# Substitutions in an antibody Fv modelled against a bacterial ketohydroxyglutarate aldolase

The starting design was an antibody Fv set against the helices and strands of a bacterial ketohydroxyglutarate aldolase.

Target: MACVRKWIVTTAPDRPLSEIIGDLTAAGFMIDTILEELGIVTGEAGDDTAQRLREIPGVTDVSADYSVDIGPPDSPETW

Starting design: VH: QVQLQESGAEVMKPGASVKISCKATGYTFSNNQIEWMKQRPGGGLEYIGEIHPDVGFAYYNEKFKGKATFTADTSSNTAYMQLSSLTSEDSAVYYCARLGPRFHYWGQGTTLTVSS VL: DIELTQSPATLSVTPGDSVSLSCRASQSSEENLHWYQQKSHEPPRLLIKYVDELDSGIPSRFSGSGSGTDFTLSINSVETEDFGMYFCGQQFGLPITFGGGTKLEIK

Predicted complex (target, then binder):
Amino acid sequence: MACVRKWIVTTAPDRPLSEIIGDLTAAGFMIDTILEELGIVTGEAGDDTAQRLREIPGVTDVSADYSVDIGPPDSPETW
Amino acid sequence: QVQLQESGAEVMKPGASVKISCKATGYTFSNNQIEWMKQRPGGGLEYIGEIHPDVGFAYYNEKFKGKATFTADTSSNTAYMQLSSLTSEDSAVYYCARLGPRFHYWGQGTTLTVSS
Amino acid sequence: DIELTQSPATLSVTPGDSVSLSCRASQSSEENLHWYQQKSHEPPRLLIKYVDELDSGIPSRFSGSGSGTDFTLSINSVETEDFGMYFCGQQFGLPITFGGGTKLEIK
Repeated sequence: MACVRKWIVTTAPDRPLSEIIGDLTAAGFMIDTILEELGIVTGEAGDDTAQRLREIPGVTDVSADYSVDIGPPDSPETW
Repeated sequence: QVQLQESGAEVMKPGASVKISCKATGYTFSNNQIEWMKQRPGGGLEYIGEIHPDVGFAYYNEKFKGKATFTADTSSNTAYMQLSSLTSEDSAVYYCARLGPRFHYWGQGTTLTVSS
Repeated sequence: DIELTQSPATLSVTPGDSVSLSCRASQSSEENLHWYQQKSHEPPRLLIKYVDELDSGIPSRFSGSGSGTDFTLSINSVETEDFGMYFCGQQFGLPITFGGGTKLEIK
């Protein structure tokens, strides 16, 4: 099984989120949800990609997301 | 239930423009991207690009810059792709898709025929 | 661009046979490689995400493996509904790219 994990990316308001989204995607981050008003982007990536996301200008934090996924599209239930 | 509903088949003359729509239901449209793909008969898939409705970010594959233009209307949960200056090379099935890590859905496809 | 090369182009088999389809990337995609099935007049259907993770509802006769630049989709005991096109696709680099496909057809 691939070592892909869920991440929460927190961004600073001094750089346009549209530019940060472009940089995240180009770095290989699979974006799930963009919470524009909060400056938060959720998604999935391996640990190496997540480390590189921290170097993107405007990214202030990249933290593992352990939350349960209950989005409008169906979420698999696990244990 | 998530659904991506594309507009119907189009038959166009060379030199014309066409606008294909992709209406999303069953999830929050505004904070999720929509990808666009092209598939010629018997051929593989080509990624045209993607749009992120709320933040106003669009990415275009270099091969399609000047050909495709993406827009989105968050009030109707609909993404659009306009193809300009049509030629026979544009004849294909066009898909919108949501290629997310947790949500992966494709529209049914829009067949475009450009006949000279 | 990350180029994906699939082989063979066509694979002719009898139901019950087991098969393997190859996808080779021109550079590492950091496991952001996925497999799709496409039947005539239908959109692609996701089978395997992240090299080896079966998507919800996909039969266990499908499996994925590989690392680096070499990836394999395996179908154990092909069933009649499995005939069609199979694509690999990567979402690590922009533009997103797909392989040229392998046609799985009845012998």

Numbering runs sequentially along each chain, and binder residues are marked VH or VL. All structures and outcomes are predictions, so experiments might tell a different story.

CDR-H2 lay against target Leu17, Ile21 and Ile34, while CDR-H3 covered the strand at Met30 to Asp32. VL surrounded Met30 and reached out to target Val4, Gly28 and Arg52.

## VH D54N + F57Y

With D54N + F57Y, the Fv was predicted to bind more tightly. VH Asp54 had sat near the like-charged target Glu36. Neutral Asn packed there and hydrogen-bonded to the Ile34 backbone, while VH Tyr57 kept the contacts of Phe with Ser18, Ile21 and Gly22. Relief of repulsion is plausible, though neither substitution was tested alone. This design became the parent sequence.

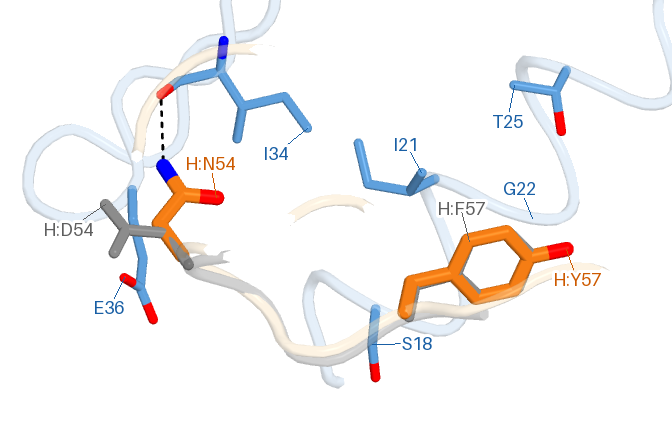
VH D54N + F57Y beside target Ser18, Ile21, Ile34 and Glu36, with old side chains gray, new ones orange and target residues blue. In every panel, a dashed line is a polar contact in that particular model; only those that persist from model to model count as bonds in the text.

## VL Q91N

Q91N was predicted to be neutral. The shorter amide in CDR-L3 still packed against target Met30, although the pose shifted. The parent sequence kept Gln.

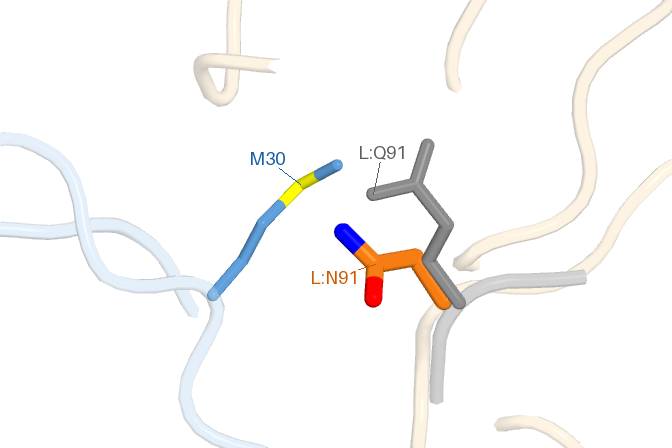
VL Q91N with target Met30.

## VH R98T

The calculation strongly disfavored R98T. In CDR-H3, Arg98 had formed a salt bridge with target Asp32 and a hydrogen bond to its backbone. Short, uncharged Thr made no lasting contact and the pose moved, suggesting that Arg's reach helped seat the loop.

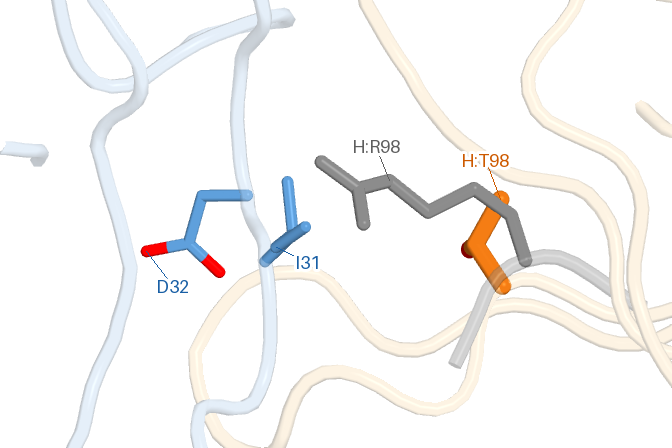
VH R98T with target Ile31 and Asp32.

## VH V55Y + P101Y + VL E31W

This triple substitution was predicted to bind far more weakly. VH Val55 had fitted against target Leu17, Ser18, Ile34 and Glu36, but Tyr met Ile40 instead. VH Tyr101 gained backbone hydrogen bonds but lost Pro's packing on Ile31 and Asp32. VL Trp31 gave up Ala2 and only grazed Thr25. Together, the bulky rings may have caused the accompanying shift in pose.

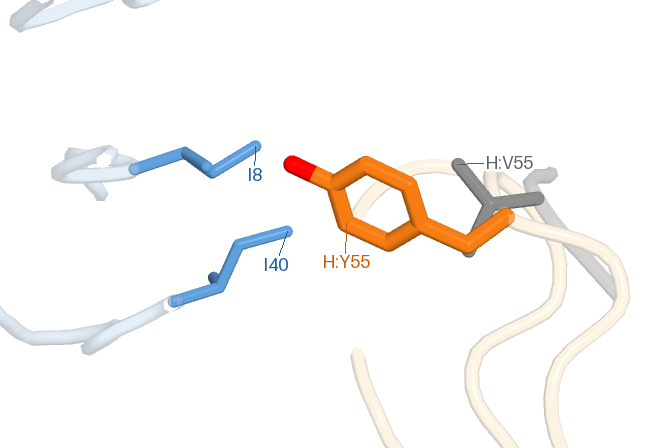
VH V55Y with target Ile8 and Ile40, the old binder laid onto the new pose.

## VH G100N + R102I

G100N + R102I was predicted to be deleterious. VH Asn100 added a hydrogen bond to target Asp32, but Ile102 lost the salt bridge that Arg made with Glu44 in the parent sequence. VH Arg98 also lost its bond to the Asp32 backbone, so the new contact apparently fell short of compensating.

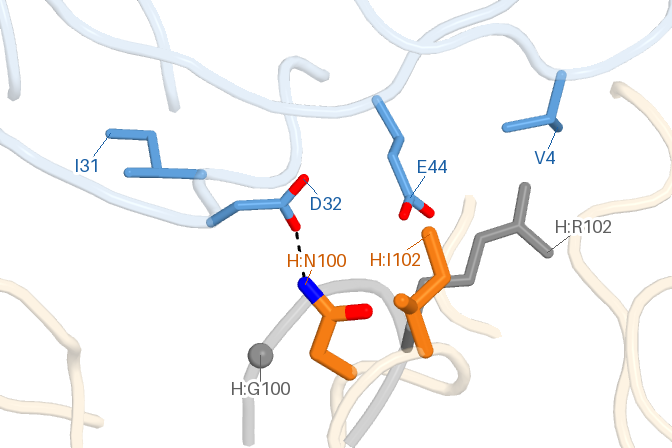
VH G100N + R102I near target Asp32 and Glu44.

## VH R102E + VL N32S

Weaker binding was predicted for R102E + N32S. VH Glu102 replaced the salt bridge to target Glu44 with a like-charge approach, and the smaller VL Ser32 lost Asn's packing against Met30. Either could have contributed.

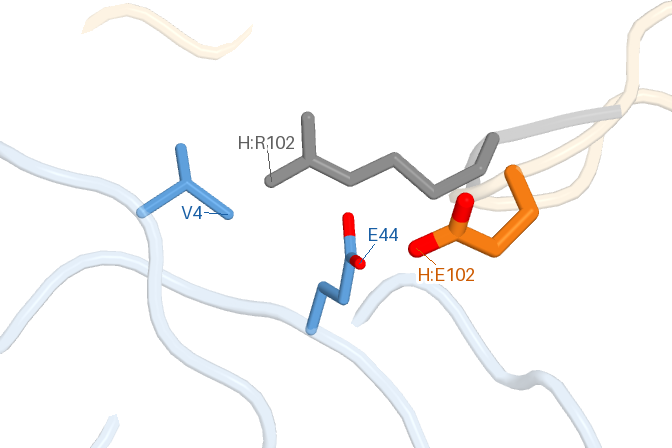
VH R102E with target Val4 and Glu44.

## VH N54S + VL Y50Q

N54S + Y50Q was strongly disfavored by the calculation. VH Ser54 lost the hydrogen bond to the target Ile34 backbone and hardly reached Glu36. VL Gln50, in CDR-L2, kept the contact with Val4 and gained a hydrogen bond to Glu44, which probably could not offset losing Asn54, the aromatic ring, or both.

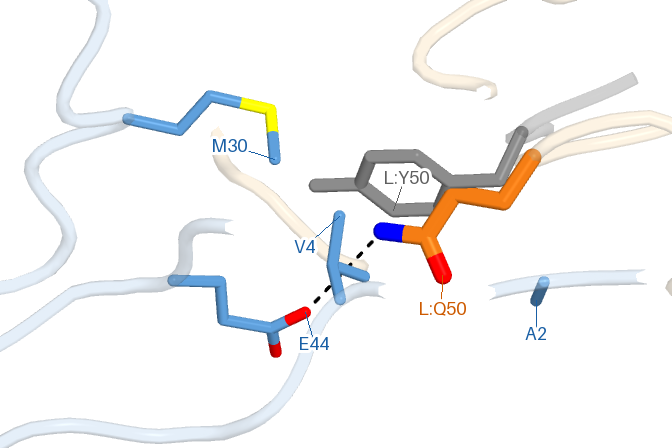
VL Y50Q among target Val4, Met30 and Glu44.

## VH Y57R + VL S56R

The calculation was indifferent to Y57R + S56R, and neither was kept. VH Arg57 still lay along target Ser18, Ile21 and Gly22, adding a hydrogen bond to the Ser18 backbone. Its long aliphatic stem may have stood in for the ring. VL position 56 had no persistent contact either way.

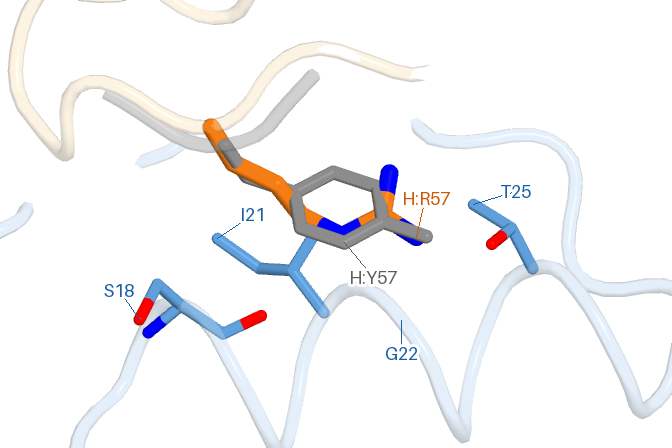
VH Y57R along target Ser18, Ile21 and Gly22.

## VL F92Q

F92Q was favored by the calculation and joined the parent sequence. In CDR-L3, Phe92 had simply rested on target Gly28. Gln hydrogen-bonded to the Ala27 backbone, and its main chain paired with Gly28. VL Asn32 also bonded to Gly28, and VL Leu94 packed against Ala26. This helix end seemed to prefer a polar partner for its exposed backbone.

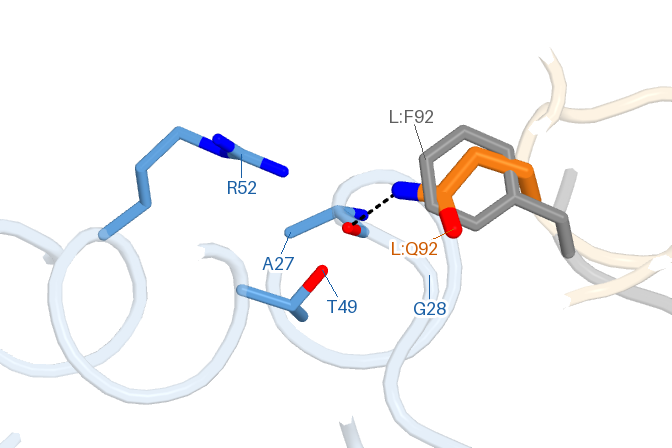
VL F92Q near target Ala27, Gly28 and Thr49.

## VL Q92N

Q92N was predicted to be highly deleterious. Asn offers the same amide on a side chain one methylene shorter, and it lost the hydrogen bonds to target Ala27 and Gly28. Polarity apparently helped only with enough reach.

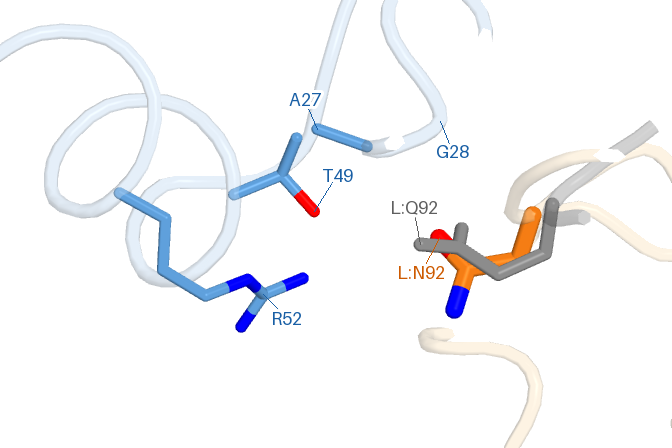
VL Q92N near target Ala27, Gly28 and Thr49.

## VL Y50D + D52I

For Y50D + D52I, predicted binding was much weaker. VL Tyr50 had covered target Val4 and Met30, whereas Asp abandoned that packing and brought negative charge toward Glu44. VL Ile52 lost only a marginal contact with Met1. The pose shifted, and position 50 was the likelier cause, though it was not isolated.

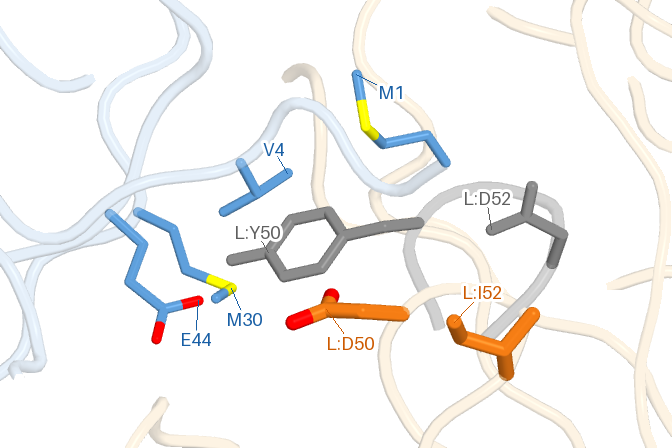
VL Y50D + D52I with target Met1, Val4, Met30 and Glu44.

## VL Q91G

The calculation disfavored Q91G. Without a side chain, this position scarcely touched target Met30, and the pose moved. Lost packing or added loop flexibility could account for the result.

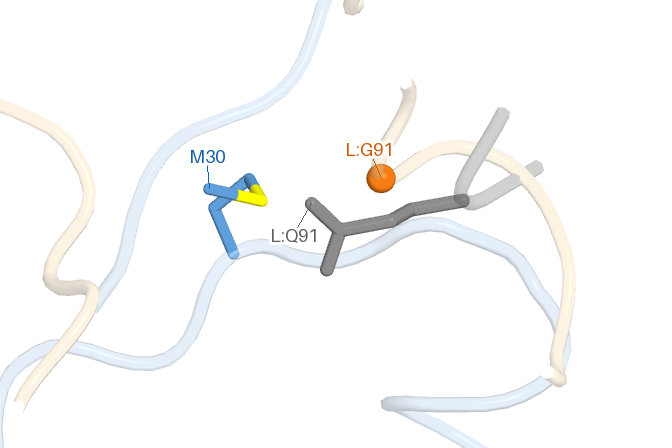
VL Q91G with target Met30.

## VL Q91N

In the parent sequence carrying VL Gln92, Q91N was predicted to bind far more weakly. The Fv took a different pose, with Asn91 leaving target Met30 to hydrogen-bond to the backbone of Ile31 and Asp32. The same substitution had been neutral beside VL Phe92, so its effect appeared to depend on its neighbor.

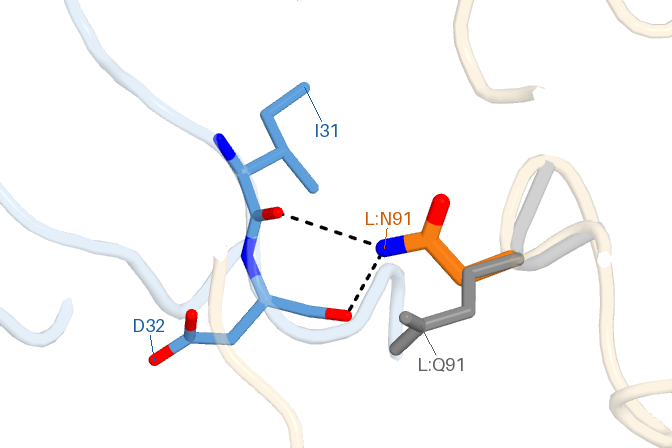
VL Q91N with target Ile31 and Asp32, the old binder laid onto the new pose.

## VL Q92Y

Q92Y was predicted to be deleterious. Tyr rested on target Gly28 and hydrogen-bonded to Arg52, but gave up the bonds to the Ala27 and Gly28 backbone. As with Phe, a ring seemed a poorer match than Gln.

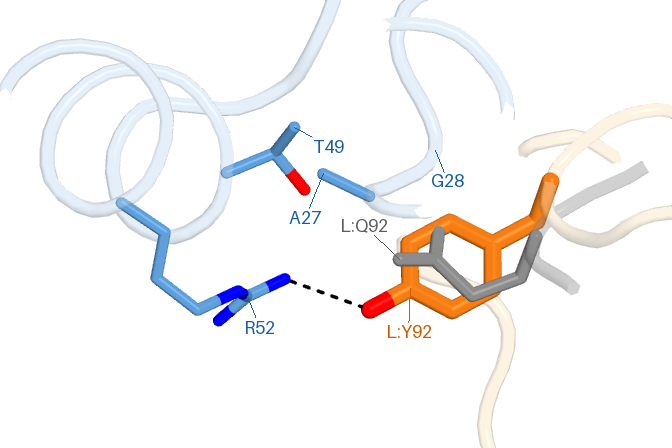
VL Q92Y near target Ala27, Gly28 and Arg52.

## VL E30K + Y50H

E30K + Y50H was predicted to bind more weakly. In CDR-L1, Glu30 had bonded to target Thr49 and formed a salt bridge with Arg52, so Lys turned attraction into likely repulsion. VL His50 kept Val4 but lost Met30. The pose shifted, and the backbone bonds at VL Gln92 disappeared.

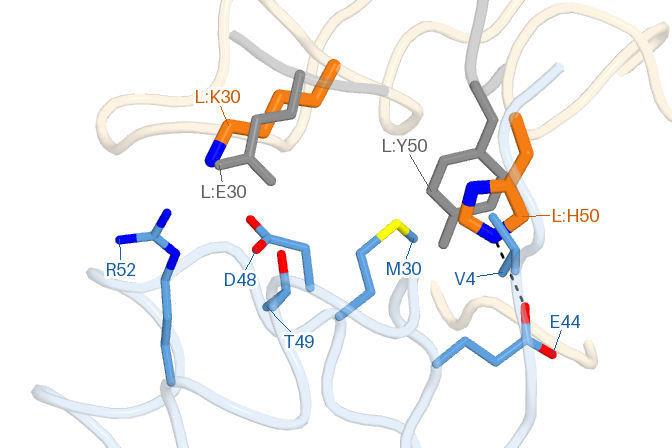
VL E30K + Y50H with target Val4, Met30, Thr49 and Arg52.

## VH F29Y + R102K + VL Y50F

The calculation favored F29Y + R102K + Y50F, which became the parent sequence. VL Phe50 kept target Val4 and Met30 and added packing against Glu44. VH Arg102 had by then only brushed Glu44, and Lys packed on Asp32 instead. VH position 29 stayed out of contact, while VH Asn31 moved its hydrogen bond from the Ile34 backbone to that of Asp32. No single substitution could be credited.

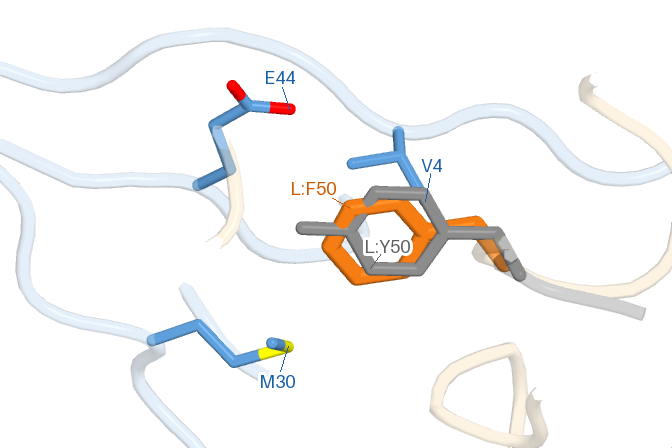
VL Y50F among target Val4, Met30 and Glu44.

## VH P53A + VL F50Y + D52S

This combination was predicted to be neutral and was not kept. VL Tyr50 preserved the packing and added a hydrogen bond to target Glu44. VL Ser52 lost faint contacts with Met1 and Ala2, and VH position 53 made none steadily. Either ring therefore seemed acceptable at VL position 50.

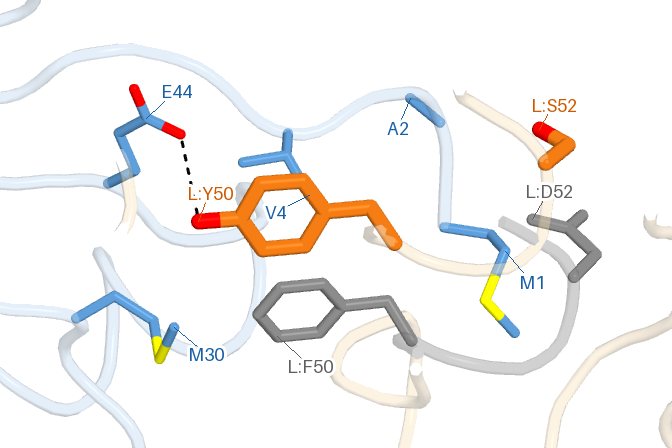
VL F50Y + D52S with target Met1, Val4, Met30 and Glu44.

## What the predictions favor against this target

The best design carried VH F29Y + D54N + F57Y + R102K and VL Y50F + F92Q. It was strongly favored over the start, with a confidently modelled interface.

Final design: VH: QVQLQESGAEVMKPGASVKISCKATGYTYSNNQIEWMKQRPGGGLEYIGEIHPNVGYAYYNEKFKGKATFTADTSSNTAYMQLSSLTSEDSAVYYCARLGPKFHYWGQGTTLTVSS VL: DIELTQSPATLSVTPGDSVSLSCRASQSSEENLHWYQQKSHEPPRLLIKFVDELDSGIPSRFSGSGSGTDFTLSINSVETEDFGMYFCGQQQGLPITFGGGTKLEIK

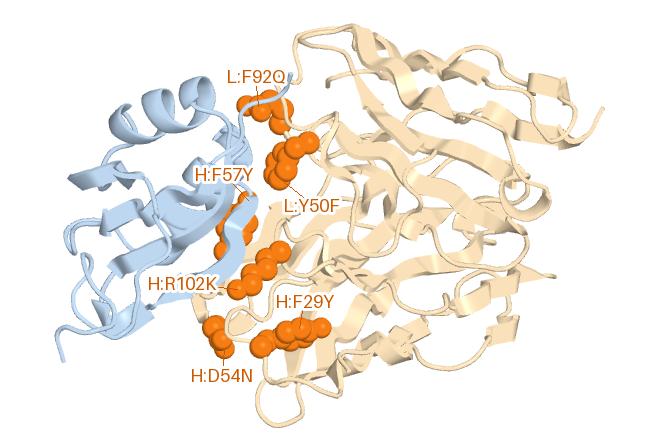
The final complex, with the target pale blue, the binder pale orange and side chains that differ from the start as orange spheres.

The predictions favored enclosing target Met30 with Phe or Tyr at VL 50, Asn at VL 32 and Gln at VL 91. The clearest single gain was Gln at VL 92, long and polar enough to reach the backbone at Ala27. VH Arg98 was needed beside target Ile31 and Asp32.

Evidence from combined substitutions pointed to Arg or Lys at VH 102, Glu at VL 30 facing target Arg52, and Asn at VH 54 near Glu36. Compact VH Val55 and Pro101 suited the hydrophobic surface, while VH 57 accepted Tyr or Arg along the helix.

The calculation argued against acidic residues near target Glu44, positive charge near Arg52, several bulky rings at once, and shortening VH Arg98 or the CDR-L3 glutamines. New hydrogen bonds seldom helped when established contacts were lost with them.